Substitutions in a minibinder against a bacterial nitrogen regulatory protein

The target is a bacterial nitrogen regulatory protein.

Target sequence: MNLSSLLYPATVRAHVQLDSKKALFPFVGDLASRSLGLDAGEVSEALLERERLGSTGFGRGIALPHAKMADLGGVRGLFLQLARPIDFNAVDGLPVDLLFVLLSPLDAGADHLKALAGVSRMLRNEAIADRLRGAKSDEALYALLADTETRDAA

Starting binder sequence: SERKEEIRRRIARILREMDPRLAELFRRAMRDDDIDDDLLDEFFDAAGKYGNPELYNLLPELIPVIYFD

Predicted starting complex, target first:
């Protein structure tokens, strides 16, 4: 699966200023509404409901918020690079500054799982994460995420 | 980690009851400390055909942990 196909330029935001984890979910809901035509409240609620089951901050400053939603035609991604890390109750206790959000149809099945695996595989690469942290504009951030050859180097 | 092993055990139990061949594919994909990404994708395709709700709640919890742990 080509991870760049999950993202559009409008779903990728650099230097986002958020005060807290609480502020994240409305922000992502608004972004998904403007960029993907989804209902902001439904997106926010779905992600929050998943987060209540346990933090999606998996370590090294990275979170993978994810949820399944009605009214979605395929797996969609949003990517946020935060201006300052926020407390996320992550598994390693570190604050989070990179978030890859995944929204999947209720019937996505394997596609949701494959997207989660592919994103995890990419972001555990410290060189890739460092480049993403260094991007200074939405356009630069999107270009880095779209360059699948640097992310797939084995 | 203890949480990773707990989730893995629960998934393995479900798979053995559901389809022993799928359970073996999962085990091969997740050998010791080496993840076979191609086998894992094959496992996701096969598992996706069953529609088991408990499995679909557990796999998303395991996947990021295996890559970040």
């Amino acid at each position: 699966m080509n991870l760049s196909s999950l993202l559009y330029p409008a779903t990728v935001r650099a230097h986002v200023q958020l005060d807290s984890k609480k502020a994240l979910f409305p922000f992502v809901g608004d972004l998904a509404s403007r960029s993907l035509g989804l209902d902001a409240g439904e997106v926010s609620e779905a992600l929050l409901e998943r987060e209540r089951l346990g933090s999606t901050g998996f370590g090294r400053g990275i979170a993978l918020p994810h949820a399944k939603m009605a009214d979605l035609g395929g797996v969609r991604g949003l990517f946020l690079q935060l201006a300052r890390p926020i407390d996320f109750n992550a598994v390693d206790g570190l604050p989070v500054d990179l978030l890859f959000v995944l929204l999947s149809p209720l019937d996505a099945g394997a596609d949701h799982l494959k997207a989660l695996a592919g994103v995890s595989r990419m972001l555990r690469n410290e060189a890739i994460a460092d480049r993403l942290r260094g991007a200074k504009s939405d356009e630069a951030l999107y270009a880095l995420l779209a360059d699948t050859e640097t992310r797939d180097a084995a | 980690s203890e949480r990773k092993e707990e989730i893995r055990r629960r998934i393995a139990r479900i798979l053995r009851e559901m389809d022993p061949r799928l359970a073996e594919l999962f085990r091969r994909a997740m050998r010791d400390d080496d993840i076979d990404d191609d086998l894992l994708d094959e496992f996701f395709d096969a598992a996706g055909k069953y529609g088991n709700p408990e499995l679909y709640n557990l796999l998303p919890e395991l996947i990021p942990v295996i890559y970040f742990d």

All structures, and all judgments of how a substitution affects binding, are computed rather than measured.

The first mutant of the starting binder, which serves as the template, combines Y56W, E61D and F68W. In the binder's fourth helix, Tyr56 touches target Gly109, Glu61 grazes target Arg50, and Phe68 sits among target Phe58, Ile62, Ser120, Leu123 and Arg124. If these substitutions are made, binding is likely to be poorer. Trp56 adds target Leu113 and Asp61 forms a salt bridge with Arg50, but Trp68 shifts toward target Arg60 and leaves Ser120 and Arg124. The larger ring may fit this pocket less well, although the three effects cannot be separated.

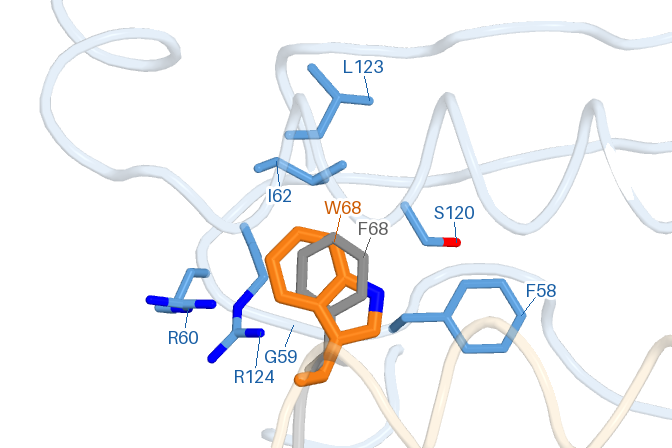
F68W near target Phe58, Ile62, Leu123 and Arg124, with the old side chain gray, the new one orange and target residues blue. These views use one predicted model apiece and draw its polar contacts as dashes; only those that persist from model to model count as bonds in the text.

The next mutant pairs I63L with F68D. Binder Ile63 rests against Leu113, Leu116 and Ala117 on a target helix, and Phe68 occupies the largely nonpolar pocket nearby. This mutant should bind far less avidly than the template. Leu63 loses Leu113, while Asp68 trades the ring's packing for salt bridges with target Arg60 and Arg124. Exposed charge pairs probably cannot repay the loss of buried hydrophobic surface.

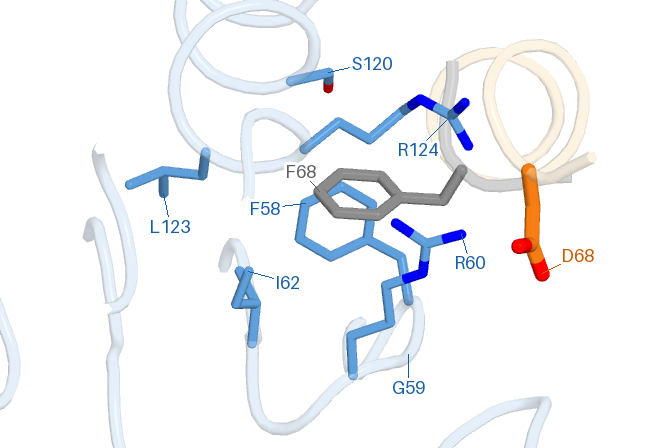
F68D among target Phe58, Arg60, Ile62 and Arg124.

A29I, P60S and I63V are made together. Ala29, in the binder's second helix, has no steady target contact, whereas Pro60 and Ile63 both touch target Leu113 and Leu116. Engineered into the template, these substitutions are predicted to tighten binding. Ser60 hydrogen-bonds to target His112, Val63 keeps Leu116 and Ala117, and Ile29 stays off the interface. Binder Tyr56 also gains target Lys68 and His112, suggesting that smaller side chains let the fourth helix settle differently. No single substitution can be credited, and all three pass into the new template.

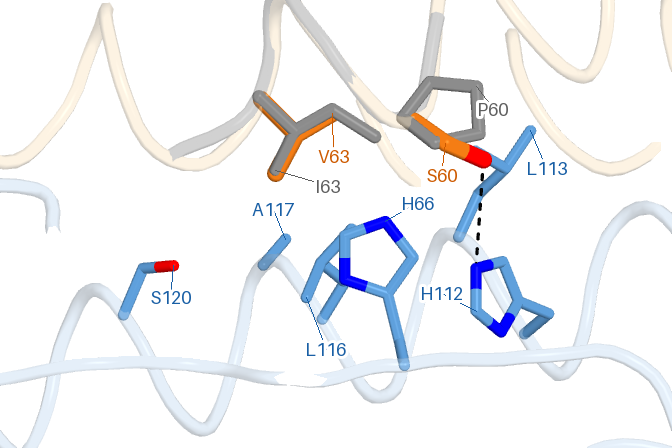
I63V and P60S beside target His112, Leu113, Leu116 and Ala117.

D45N, S60Q and Y67Q alter residues with polar contacts. Binder Asp45 forms a salt bridge with target Lys114, Ser60 bonds to His112, and Tyr67 lies along target Ala117, Ser120, Arg121 and Arg124, hydrogen-bonding to Arg121. The variant's predicted affinity is much lower than the template's. Asn45 keeps a hydrogen bond but no charge pairing, and Gln60 retains the His112 bond while reaching target His66. Gln67 gains a backbone hydrogen bond with Arg124 but loses Ala117 and the Arg121 bond. Removal of the ring and of the charge may both contribute.

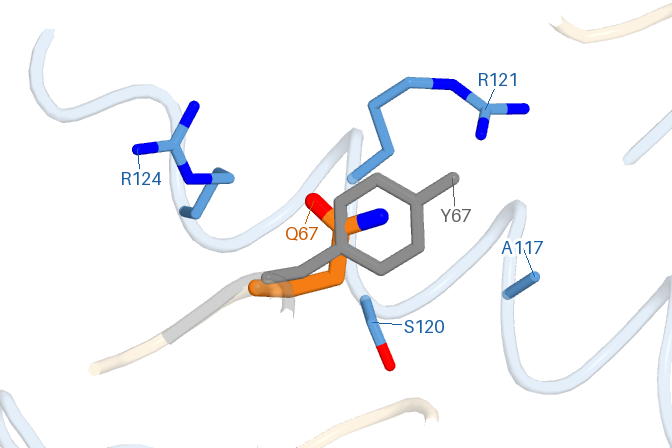
Y67Q beside target Ala117, Ser120, Arg121 and Arg124.

Y56N and L59F replace binder Tyr56, which contacts target Lys68, Gly109 and His112, and Leu59, which leans on target Leu113. In the modelled complex, this mutant binds about as tightly as the template, which is retained. Asn56 hydrogen-bonds to Lys68 and the Gly109 backbone and touches Leu113, while Phe59 keeps Leu113. A ring at position 56 thus appears dispensable, perhaps because polar bonds compensate here.

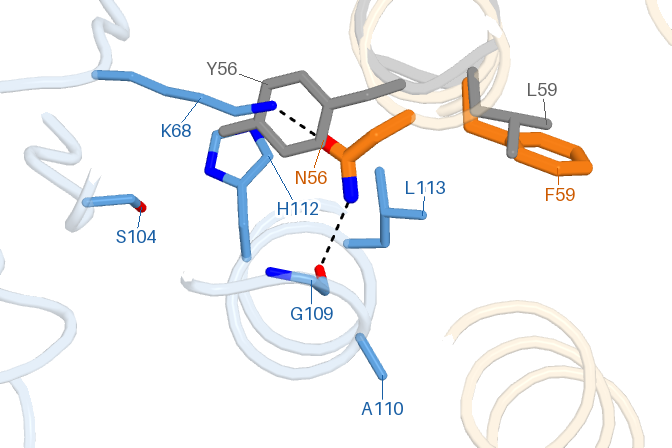
Y56N and L59F near target Lys68, Gly109, His112 and Leu113.

Y56W, V63L and F68I change binder Tyr56 beside target His112, Val63 against target Leu116 and Ala117, and Phe68 in its pocket. With these substitutions, binding is likely to be much poorer. Trp56 keeps the tyrosine's partners and Leu63 adds Leu113, but Ile68 touches only Phe58. Hydrophobicity alone seems insufficient at position 68, where a short, branched side chain lacks the reach of a phenyl ring.

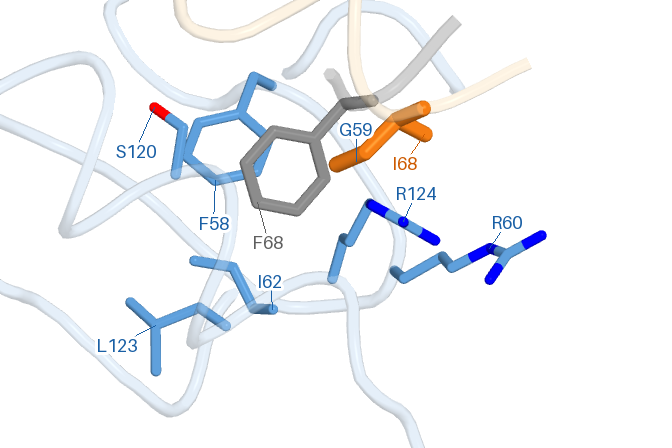
F68I with target Phe58, Ile62, Ser120, Leu123 and Arg124.

D41Q accompanies Y67Q in the following mutant. Asp41, in the binder's third helix, touches target Lys114, and Tyr67 spans the target surface from Ala117 to Arg124. The mutant should bind far less avidly than the template. Gln41 still meets Lys114, but Gln67 retains only Ser120, and binder Asp37 no longer packs against Arg121. The likeliest cause is loss of the flat ring, which can lie against arginine side chains.

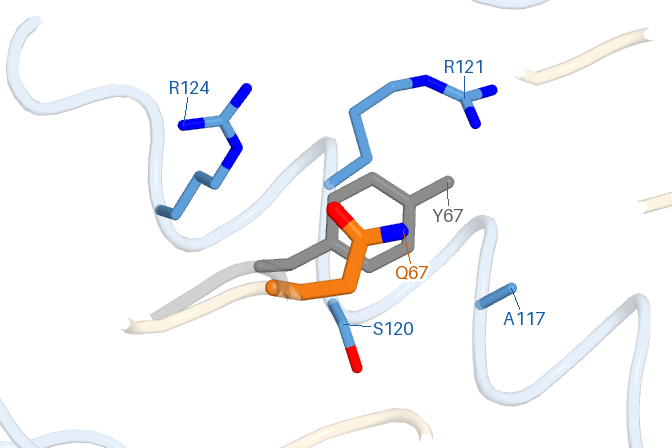
Y67Q with target Ala117, Ser120, Arg121 and Arg124.

L59K and S60D introduce charges where binder Leu59 covers target Leu113 and Ser60 bonds to target His112. Built into the template, the pair is predicted to loosen binding greatly. No reliable bound arrangement emerges, so new contacts cannot be described. One plausible reason is the cost of stripping water from charged groups next to a hydrophobic patch.

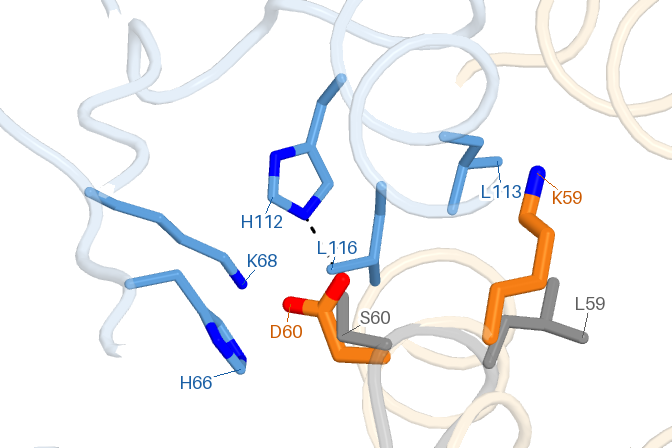
S60D and L59K near target His112, Leu113 and Leu116.

Y56F, E61D and Y67H are then combined. Binder Tyr56 touches target Lys68, Gly109 and His112, Glu61 now has no steady partner, and Tyr67 bonds to target Arg121. Computed affinity for the target is lower than the template's. Phe56 adds Leu113, Asp61 pairs with Arg50, and His67 keeps the tyrosine's packing partners without its hydrogen bond. The milder loss than in the Gln67 mutants suggests that a small ring partly replaces tyrosine. Again, the Arg50 salt bridge brings no net gain.

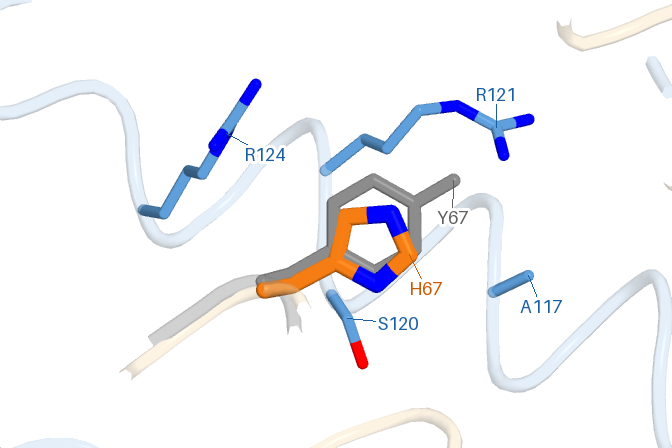
Y67H against target Ala117, Ser120, Arg121 and Arg124.

L59Y, Y67F and F68A affect the binder's contact with target Leu113 and both aromatic residues near target Ser120 and Arg124. The resulting complex is expected to be far weaker than the template's. The model cannot place this binder with confidence. Emptying the Phe68 pocket is a reasonable suspect, but the effects of adding a hydroxyl-bearing ring at 59 and removing the hydroxyl at 67 remain unresolved.

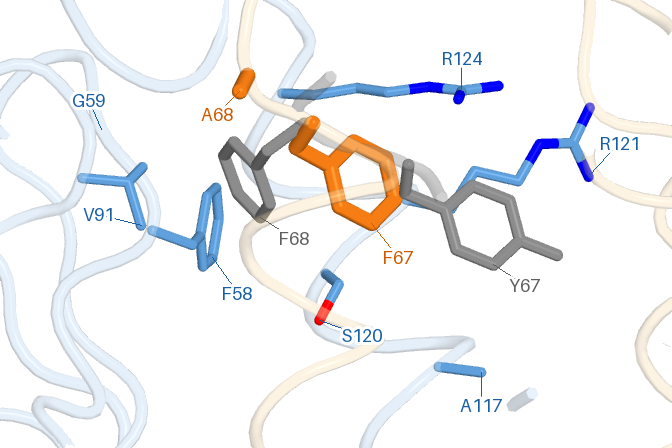
Y67F and F68A near target Phe58, Ser120, Arg121 and Arg124.

Another mutant carries D41E, P64I and Y67N. Binder Asp41 touches target Lys114, Pro64 nestles against target Phe58, Leu64 and Leu116, and Tyr67 lies along Arg121. If these substitutions are made, binding is likely to be much poorer. Glu41 gains a salt bridge with Lys114 and Ile64 keeps the proline's partners. However, Asn67 loses Ala117 and the Arg121 hydrogen bond, and binder Asp37 loses its salt bridge with Arg121. An amide at position 67 again seems a poor replacement for the ring.

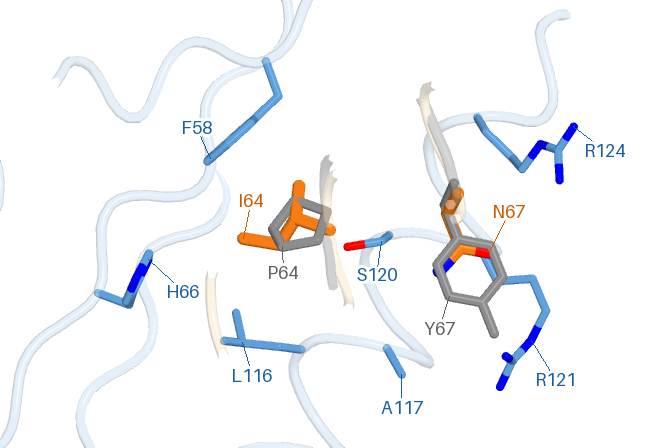
Y67N and P64I with target Phe58, Leu116, Ala117 and Arg121.

F44Y and P64G alter binder Phe44, which rests on target Ala110, Leu113 and Lys114, and Pro64, beside target Phe58. This mutant should bind much less avidly than the template. Tyr44 loses Ala110, Gly64 scarcely reaches Phe58, and binder Val65 loses Phe58 too. The Ser60 hydrogen bond also disappears. Glycine probably leaves a gap and makes the helix more flexible, though the added hydroxyl at 44 may share the cost.

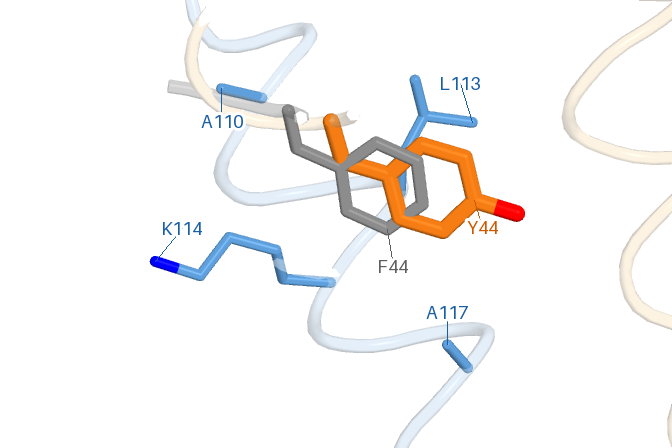
F44Y near target Ala110, Leu113 and Lys114.

D41M, F44L and G48A all lie in the binder's third helix, where Asp41 meets target Lys114, Phe44 covers Ala110, Leu113 and Lys114, and Gly48 only brushes Ala110. Engineered into the template, they are predicted to preserve binding and are not carried forward. Met41 keeps Lys114, Leu44 keeps Leu113 and Lys114, and Ala48 contacts target Gly109 and Ala110. The hydrogen bonds of binder Ser60 and Tyr67 both vanish, suggesting that neither is essential when nonpolar packing is maintained.

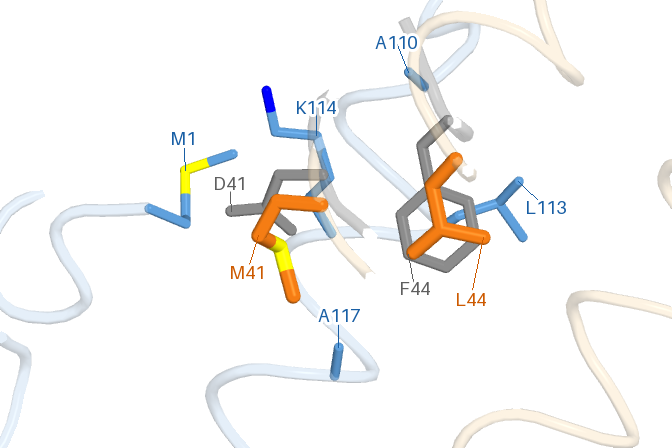
F44L and D41M beside target Ala110, Leu113 and Lys114.

Y56V and V65L replace binder Tyr56, which touches target Lys68, Gly109 and His112, and Val65, which touches target Phe58. The variant's predicted affinity is higher than the template's. Val56 gives up Lys68 and His112, keeps Gly109 and gains Leu113, while Leu65 stays on Phe58. Leucine may cover that ring better and favors a helix more than valine does, but the contacts do not show which substitution is responsible. Both enter the template.

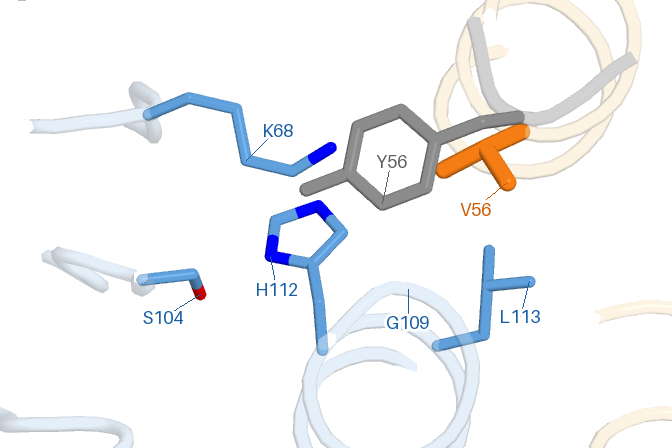
Y56V near target Lys68, Gly109, His112 and Leu113.

D37E, F44I and G48A are made in this template. Binder Asp37 forms a salt bridge with target Arg121, Phe44 contacts target Leu113 and Lys114, and Gly48 has no steady partner. The modelled complex is about as tight as the template's, and the substitutions are not kept. Glu37 preserves the salt bridge, Ile44 and Ala48 both reach target Ala110, and binder Arg3 meets target Ser55 and Val91. Retaining an acid at 37 and a hydrophobe at 44 appears sufficient, with the added contacts bringing no clear benefit.

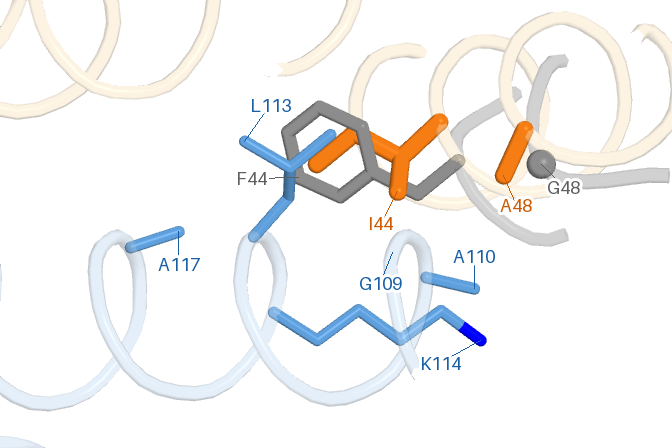
F44I and G48A near target Ala110, Leu113 and Lys114.

E2A and N57Q change residues in the binder's first and fourth helices, neither of which steadily contacts the target. With this pair, binding is likely to be comparable, and the template stands. Ala2 remains off the interface, while Gln57 reaches target Leu53, a contact that is probably too peripheral to matter.

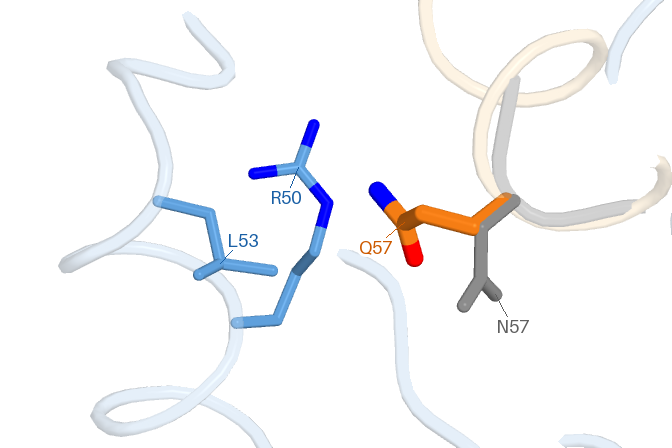
N57Q near target Arg50 and Leu53.

D41A and G51K replace binder Asp41, against target Lys114, and Gly51, a loop residue with no steady target contact. This mutant should bind much as the template does, and it is not adopted. Ala41 only skims Lys114, and Lys51 finds no lasting partner. Together with the Met41 mutant, this suggests that position 41 needs no acid.

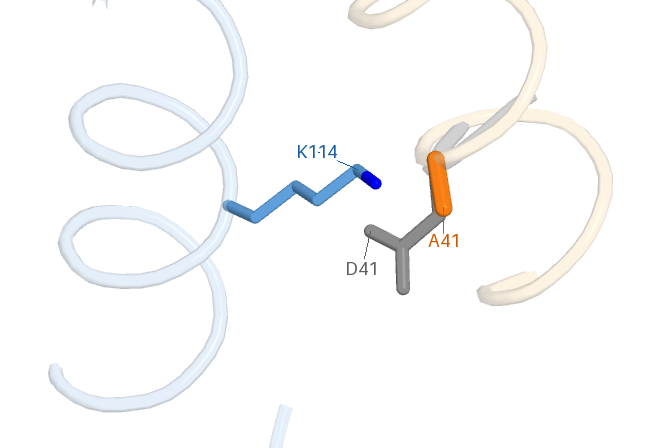
D41A beside target Lys114.

The best design carries A29I, Y56V, P60S, I63V and V65L. It is predicted to bind far better than the starting binder, with a confidently modelled interface.

Final binder sequence: SERKEEIRRRIARILREMDPRLAELFRRIMRDDDIDDDLLDEFFDAAGKYGNPELVNLLSELVPLIYFD

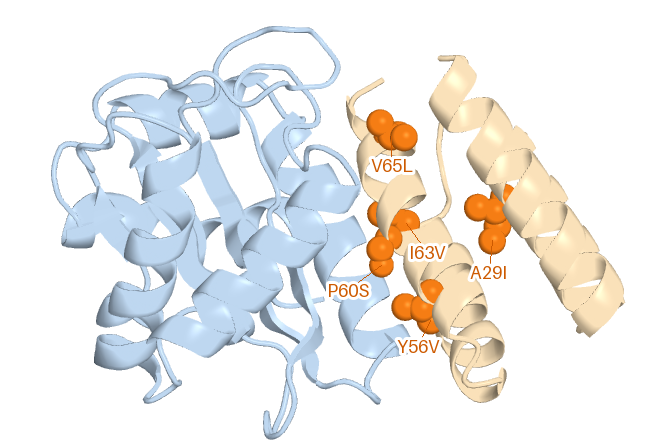
The final complex, with the target pale blue, the binder pale orange and side chains that differ from the start as orange spheres.

The predictions favor a binder that covers the target helix from Gly109 to Arg124 and the adjoining Phe58 loop, although each preference is inferred from combined substitutions. Binder Phe68, in the pocket lined by target Phe58, Ile62 and Leu123, and Tyr67, along target Arg121 and Arg124, appear central, since every mutant replacing either fares worse. Nonpolar side chains suit binder positions 44, 59 and 63 on the target's Leu113 to Ala117 face, and positions 64 and 65 against Phe58. The best combination has compact residues, Val56, Ser60 and Val63, along that helix and leucine at 65. It retains acids at binder positions 37 and 45 opposite target Arg121 and Lys114, while position 41 is permissive. The predictions disfavor charges at 59 and 60 together, glycine at 64 paired with tyrosine at 44, and trading either central aromatic ring for a polar group, even one that makes new hydrogen bonds or salt bridges.